Q: Which surface of the target does the binder cover?

A: The target is a bacterial DUF1330 domain-containing protein. The binder, an antibody Fv, covers a helix that mixes hydrophobic and charged side chains, along with neighbouring strand and loop residues.

Q: These are the starting sequences, numbered sequentially along each chain and not by an antibody convention.

Target: MAKGYWIANNNIFDMDGLLRYRDANREVMTKYGAVFLVMHGQQRIQEGSSRAKQIVVEFPSYRDAVDYHDSIEYQNAAKMRRAISEGALVIVEGYDGPQGMHL

Starting antibody: VH: QVQLQQSGPRLVRPSQTLSLTCAISGDSVSREFIPWSWIRQSPSRGLEWLGRTVLFGSWNNDYAVSVKSRITVNPDTSRNQFTLQLNSVTPEDTALYYCARLPVSGSSDPDQRKDYWGQGTLVTVSS VL: QSALTQPASVSGSPGQSITISCTGTSSDVGNLRYVNWYQQHPDKAPKVLLYEVSKRASGVSSRFSGSKSGNTASLTISGLQAEDQADYHCSSDVRNNQYVFGGGTKLTVL

Folding the sequences together gives this model.
Amino acid sequence: MAKGYWIANNNIFDMDGLLRYRDANREVMTKYGAVFLVMHGQQRIQEGSSRAKQIVVEFPSYRDAVDYHDSIEYQNAAKMRRAISEGALVIVEGYDGPQGMHL
Amino acid sequence: QVQLQQSGPRLVRPSQTLSLTCAISGDSVSREFIPWSWIRQSPSRGLEWLGRTVLFGSWNNDYAVSVKSRITVNPDTSRNQFTLQLNSVTPEDTALYYCARLPVSGSSDPDQRKDYWGQGTLVTVSS
Amino acid sequence: QSALTQPASVSGSPGQSITISCTGTSSDVGNLRYVNWYQQHPDKAPKVLLYEVSKRASGVSSRFSGSKSGNTASLTISGLQAEDQADYHCSSDVRNNQYVFGGGTKLTVL
Repeated sequence: MAKGYWIANNNIFDMDGLLRYRDANREVMTKYGAVFLVMHGQQRIQEGSSRAKQIVVEFPSYRDAVDYHDSIEYQNAAKMRRAISEGALVIVEGYDGPQGMHL
Repeated sequence: QVQLQQSGPRLVRPSQTLSLTCAISGDSVSREFIPWSWIRQSPSRGLEWLGRTVLFGSWNNDYAVSVKSRITVNPDTSRNQFTLQLNSVTPEDTALYYCARLPVSGSSDPDQRKDYWGQGTLVTVSS
Repeated sequence: QSALTQPASVSGSPGQSITISCTGTSSDVGNLRYVNWYQQHPDKAPKVLLYEVSKRASGVSSRFSGSKSGNTASLTISGLQAEDQADYHCSSDVRNNQYVFGGGTKLTVL
């Protein structure tokens, strides 16, 4: 079964607000099986432009990723995030096909 | 117990760089989601937050607008400390300098609501 | 200069109640939801007294209380005691990753 993913990129305008959002989000993420694979790690922009912060969260399925987003608990936390940042969040299904595809 | 111990020169010449160090015991500078700040105090300006560093996935630095062009705050994970560098100082930078772990409002962790301050370093900028 | 304005000084007699104000002077401080108060005795570093407007730090007496209304946060000290004589500073996070302190208030107990 393919995993589900949150892929997000943000510019943060309020670090104190980000700390509050992270705290509020913590327990609910565990309920939905969410695991951070990338969380504001060091980045190097190779081509084009990008926002300053990258996030990849893995969920057991695409449906779990959608259900977490649509939960009342996350939507309450999301109000905090939207007040202190700007960015994009995309929910996508993982790829279970062969590795080593020619690029 | 968390303790912050400051070190650095007390006299700096105008146009030089002010460098101060804050050594941490009982905590880690690299502990995730904990901001480490520099603050200064003078009779004319009171307490003035200068900047901070925090590990949130990677190192994040924020600086007060008034000093943003001249300041750097650096964590040093190997020595468990963080430093202040303030370039091109003038006599108006004369102040009592503190390092601190300030409380994180809204945190559910009681430890993050505590504050810890260094002993303060009075820095005079004078010819 | 600070986005938070405090009176320079306040005085009171033992047993009285006093209030110290902290007023936001720009939209950058918002509704003061995350105002902290610090107490600073002479020759000592500040120490957090209240956080999030009204929550007391560990070990802080219930004589200290906080509130806000509009763009003003208030620290109230009831049953004033000699050891309450100190400087009091408010602080808040502000937009664009800033953090600010108020100008400070010297409390004298007469």

What kind of evidence separates one mutant from another?

A: Every structure and outcome here comes from computation, with no laboratory measurement behind it. Each mutant is compared with the working design, the best one so far.

Q: What happens with heavy-chain F33Y + light-chain D93E?

A: Heavy-chain F33, in CDR-H1, rests against target R22 and M39. Light-chain D93, in CDR-L3, forms a salt bridge with target R20 and lies near the like-charged D14 and D16, touching the latter. Predicted affinity is much lower, and the antibody cannot be placed reliably. Both swaps lengthen a side chain, but their effects cannot be separated here.

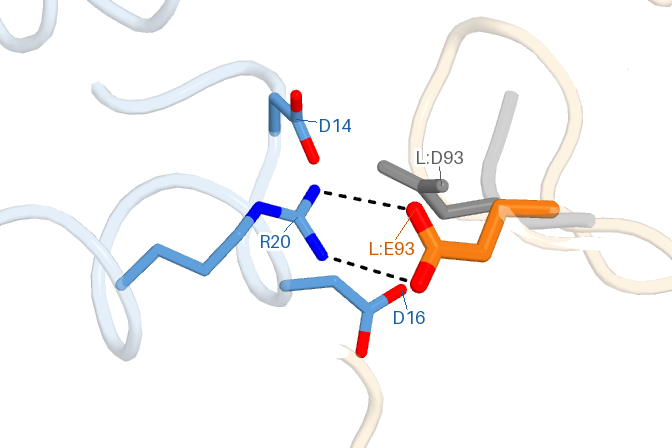
Light-chain D93E beside target D14, D16 and R20, with the old side chain gray, the new one orange and target residues blue. The close-ups each come from a single predicted structure, whose polar contacts are dashed; the text counts only contacts that most of the models share.

Q: And light-chain D93L alone?

A: This replaces the aspartate that pairs with target R20. The mutant has far lower predicted affinity and no dependable bound structure. Leucine cannot form a salt bridge, and that loss probably outweighs any relief from repulsion by the nearby target acids.

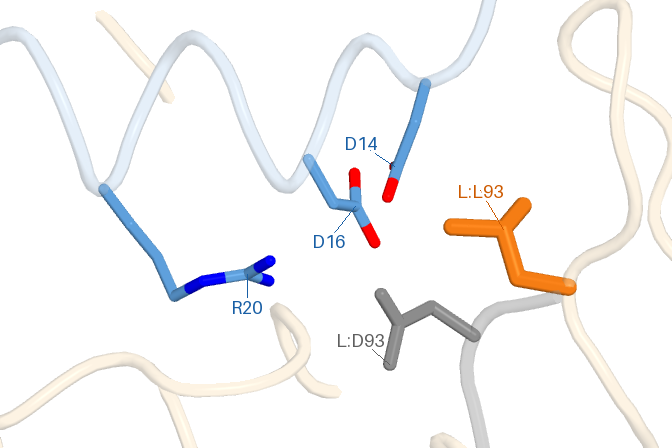
Light-chain D93L with target D14, D16 and R20.

Q: What about heavy-chain S58K?

A: This CDR-H2 serine hydrogen-bonds to the backbone of target H40 through both its own backbone and its hydroxyl, and it touches G41. Predicted affinity is again much lower, so the start remains the working design. With no trustworthy pose, one can only guess that a long, positive side chain suits this spot near target K53 poorly.

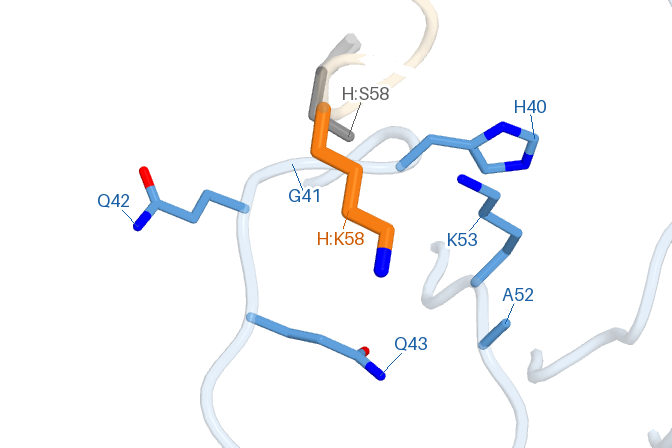
Heavy-chain S58K laid onto the earlier design's pose, with target H40, G41, Q42, Q43, A52 and K53.

Q: How does heavy-chain S58D + G106P fare?

A: The serine holds target H40 as before, while G106, in CDR-H3, only grazes target R20 and D23. Predicted affinity is higher, and both swaps enter the working design.

Heavy-chain D58 keeps the backbone pairing with target H40 and touches Q42 as well as G41. Heavy-chain P106 leans on target R20, which also gains a hydrogen bond from the backbone of heavy-chain S105. Light-chain N97, however, loses its hold on target I12 and F13. The added contacts may explain the gain, but neither swap is isolated.

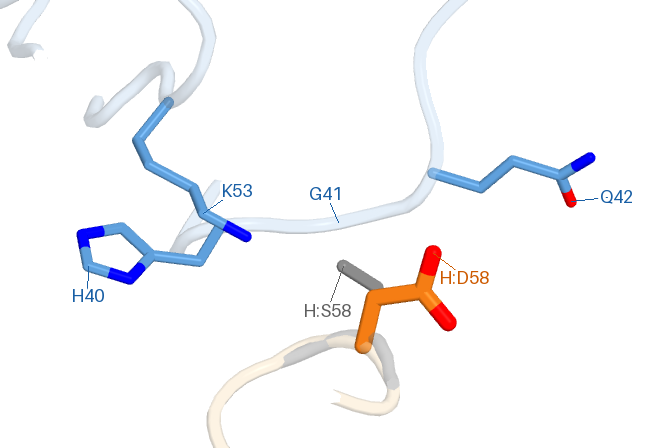
Heavy-chain S58D with target H40, G41, Q42 and K53.

Q: What does heavy-chain F33E + light-chain N97Y do?

A: The phenylalanine lies against target R22 and M39, and the asparagine, in CDR-L3, hydrogen-bonds to the backbone of target M15. The pair gives much lower predicted affinity and leaves the binding position uncertain. A charge may be unwelcome beside the methionine, or tyrosine may be too large to approach the target backbone.

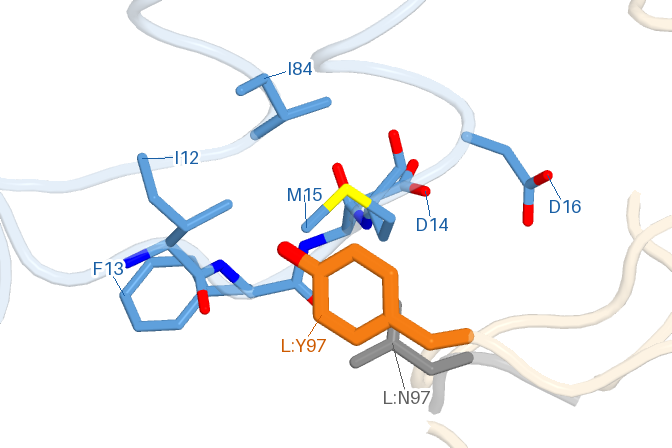
Light-chain N97Y laid onto the earlier design's pose, with target I12, F13, D14, M15, D16 and I84.

Q: And heavy-chain F33Y + D58S?

A: Heavy-chain F33 contacts target R22 and M39, and heavy-chain D58 runs along target H40, G41 and Q42. Predicted affinity comes out lower. Tyrosine keeps the phenylalanine's partners, while serine regains its hydroxyl bond to H40 but gives up Q42. That loss could matter, though the tyrosine's added hydroxyl could too.

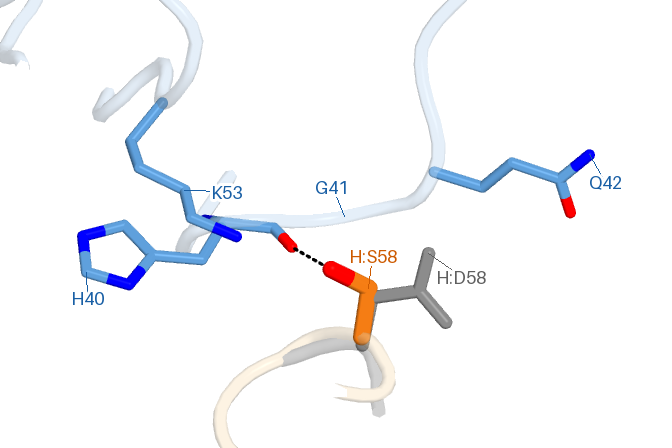
Heavy-chain D58S with target H40, G41, Q42 and K53.

Q: What comes of heavy-chain V54L + S107V?

A: V54, in CDR-H2, touches target M15, and S107, in CDR-H3, just brushes target D23. This mutant has higher predicted affinity and becomes the working design.

The leucine spans target M15 and L19, and the new valine sits against D23. Nearby, heavy-chain F33 gains target L19, while heavy-chain F56 and light-chain N97 close onto target M15 as heavy-chain R52 loses touch with it. Fuller hydrophobic coverage of the helix is a likely reason, with each swap's share unknown.

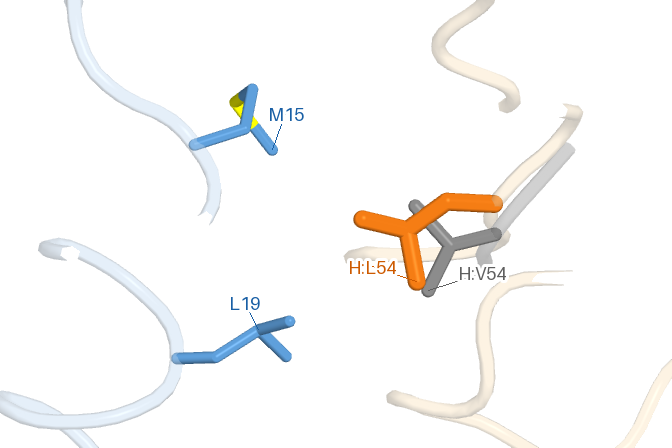
Heavy-chain V54L with target M15 and L19.

Q: How about heavy-chain F56I + D58S?

A: F56, in CDR-H2, reaches across target M15, L18, L19, R22, M39 and H40. The aspartate pairs with the backbone of target H40 and touches Q42. Predicted affinity is far lower. Isoleucine retains only L18, M39 and H40, while serine trades Q42 for G41 and a hydroxyl bond to H40. Losing the ring's reach over the helix plausibly hurts, although the serine may contribute.

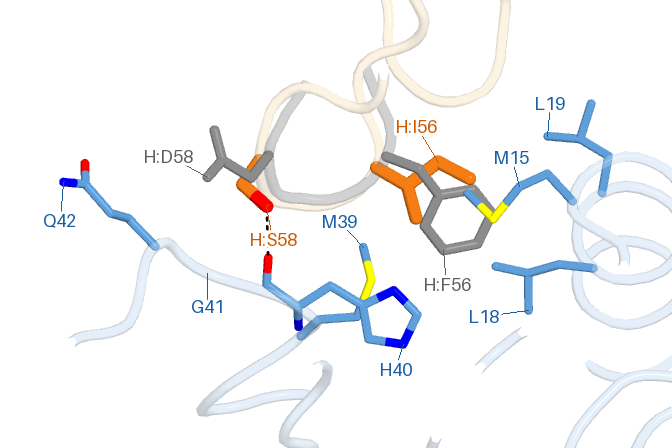
Heavy-chain F56I + D58S with target M15, L18, L19, M39, H40, G41 and Q42.

Q: What happens with heavy-chain P35I + V107T?

A: P35, in CDR-H1, touches target L19, and the valine touches target D23. Predicted affinity is essentially unchanged, so neither swap is kept. Isoleucine still meets L19, threonine scarcely reaches D23, and heavy-chain D58 loses target Q42. These positions seem tolerant, unless opposing effects cancel, and the Q42 contact may not be decisive.

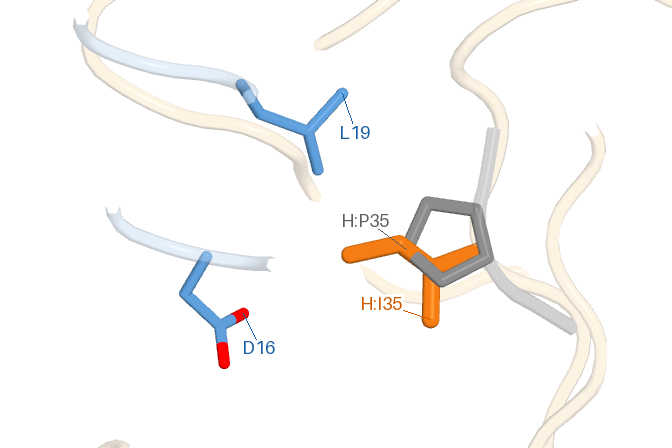
Heavy-chain P35I with target D16 and L19.

Q: And heavy-chain F56I + S108T?

A: The ring bridges the target helix and M39 and H40, while S108, in CDR-H3, hydrogen-bonds to target D23 and R26. The result is a much lower predicted affinity. Isoleucine again loses target M15, L19 and R22. Threonine keeps a side-chain bond to D23 but loses the backbone bond and the link to R26. Both mutants carrying F56I fall steeply, which points to the ring without isolating it.

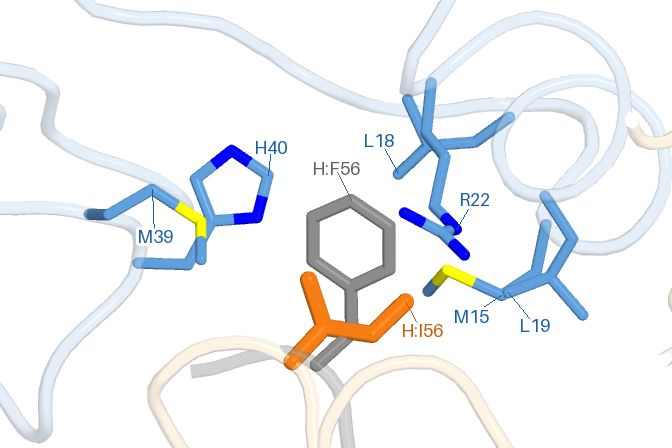
Heavy-chain F56I with target M15, L18, L19, R22, M39 and H40.

Q: What does heavy-chain R52K + D58N do?

A: R52, in CDR-H2, forms a salt bridge with target D16, and heavy-chain D58 lies along target H40 and Q42. Predicted affinity is far lower, and no reliable complex emerges. Lysine keeps the charge but may lack arginine's reach and bonding geometry, while asparagine removes a negative charge. Either could be responsible.

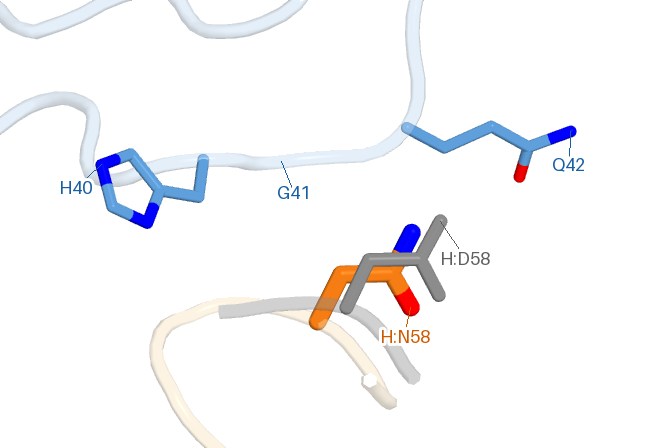
Heavy-chain D58N with target H40, G41 and Q42.

Q: How does heavy-chain V104F fare?

A: This CDR-H3 valine rests on target L19. With phenylalanine, predicted affinity is lower. The ring touches target D16 and R20 as well as L19, so lost contacts at this position do not explain the drop. It may crowd charged residues that already have salt-bridge partners.

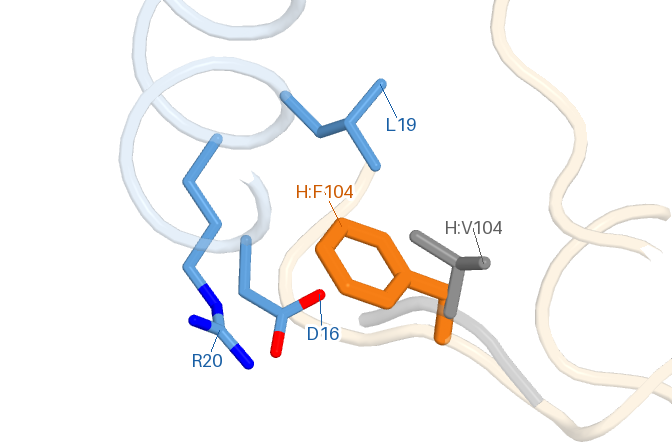
Heavy-chain V104F with target D16, L19 and R20.

Q: What about light-chain D93E by itself?

A: The aspartate still pairs with target R20, close to D14 and D16. Predicted affinity stays about level, and the working design keeps aspartate. Glutamate makes the same contacts, suggesting that charge matters more than length here. This casts suspicion on heavy-chain F33Y in their earlier pairing, although the surrounding design differs.

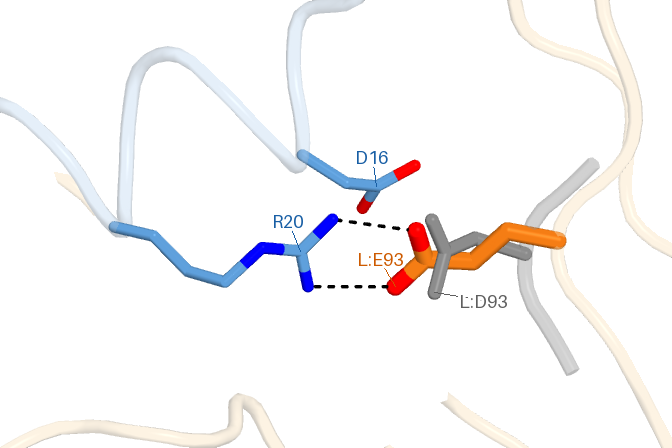
Light-chain D93E with target D16 and R20.

Q: And heavy-chain P106G?

A: This restores the starting glycine where proline leans on target R20. Predicted affinity is higher, and the swap is carried forward. Glycine makes only glancing contact with target R20 and D23, but heavy-chain V107 now reaches R20. A more flexible loop may let the valine settle there. The result hints that heavy-chain S58D drives the gain of S58D + G106P, though that mutant lacks this valine.

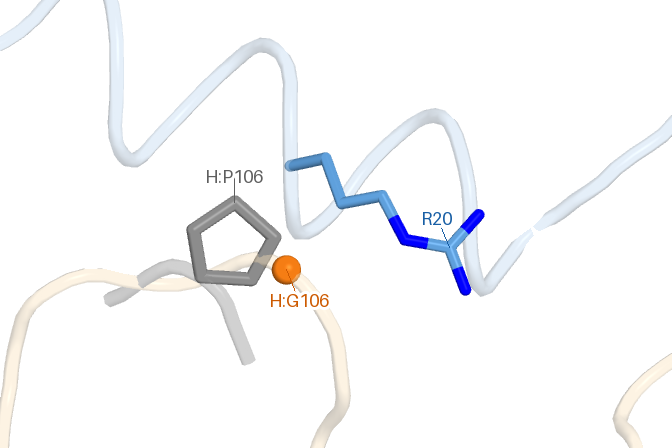
Heavy-chain P106G with target R20.

Q: What comes of heavy-chain G106Y + light-chain N97R?

A: The glycine skims target R20 and D23, while the asparagine touches target M15 and bonds to its backbone. Predicted affinity is much lower, with no credible pose to inspect. Tyrosine may crowd the heavy-chain loop, or arginine may not fit the asparagine's close approach.

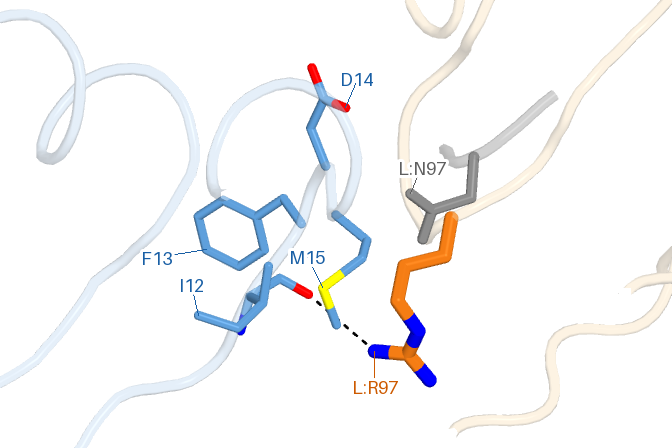
Light-chain N97R laid onto the earlier design's pose, with target I12, F13, D14 and M15.

Q: Which design ranks best overall?

A: It is the one carrying heavy-chain V54L + S58D + S107V, with the light chain unchanged. Its predicted affinity is much higher than that of the start, and its interface is modelled with confidence.

Its sequence: VH: QVQLQQSGPRLVRPSQTLSLTCAISGDSVSREFIPWSWIRQSPSRGLEWLGRTLLFGDWNNDYAVSVKSRITVNPDTSRNQFTLQLNSVTPEDTALYYCARLPVSGVSDPDQRKDYWGQGTLVTVSS VL: QSALTQPASVSGSPGQSITISCTGTSSDVGNLRYVNWYQQHPDKAPKVLLYEVSKRASGVSSRFSGSKSGNTASLTISGLQAEDQADYHCSSDVRNNQYVFGGGTKLTVL

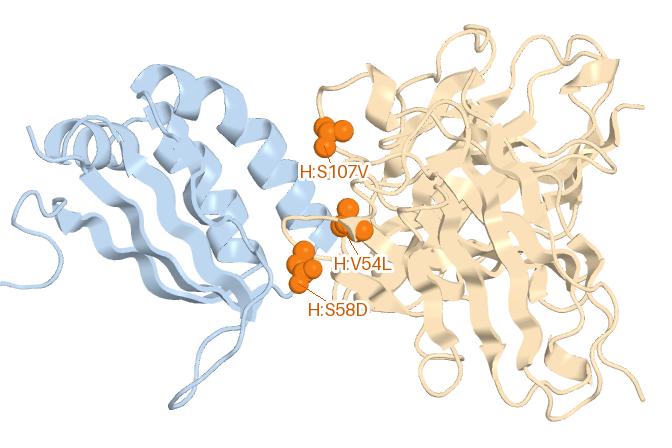
The whole final complex, with the target pale blue, the binder pale orange and side chains that differ from the start as orange spheres.

Q: So what does this target want from a binder?

A: The predictions favor hydrophobic cover over target M15, L19 and M39, supplied by phenylalanines at heavy-chain 33 and 56, leucine at 54 and a compact valine at 104. Around that patch they favor matched charges: heavy-chain R52 for target D16, and an acid at light-chain 93 for target R20.

At the edges they favor short polar residues, with heavy-chain D58 along target H40, heavy-chain S108 at target D23 and R26, and light-chain N97 at the backbone of target M15. In CDR-H3, a flexible glycine at 106 is preferred beside valine at 107.

Single swaps argue against lysine at heavy-chain 58, phenylalanine at heavy-chain 104 and leucine at light-chain 93. Paired swaps argue, less directly, against replacing heavy-chain F33, R52 or F56, or enlarging light-chain N97.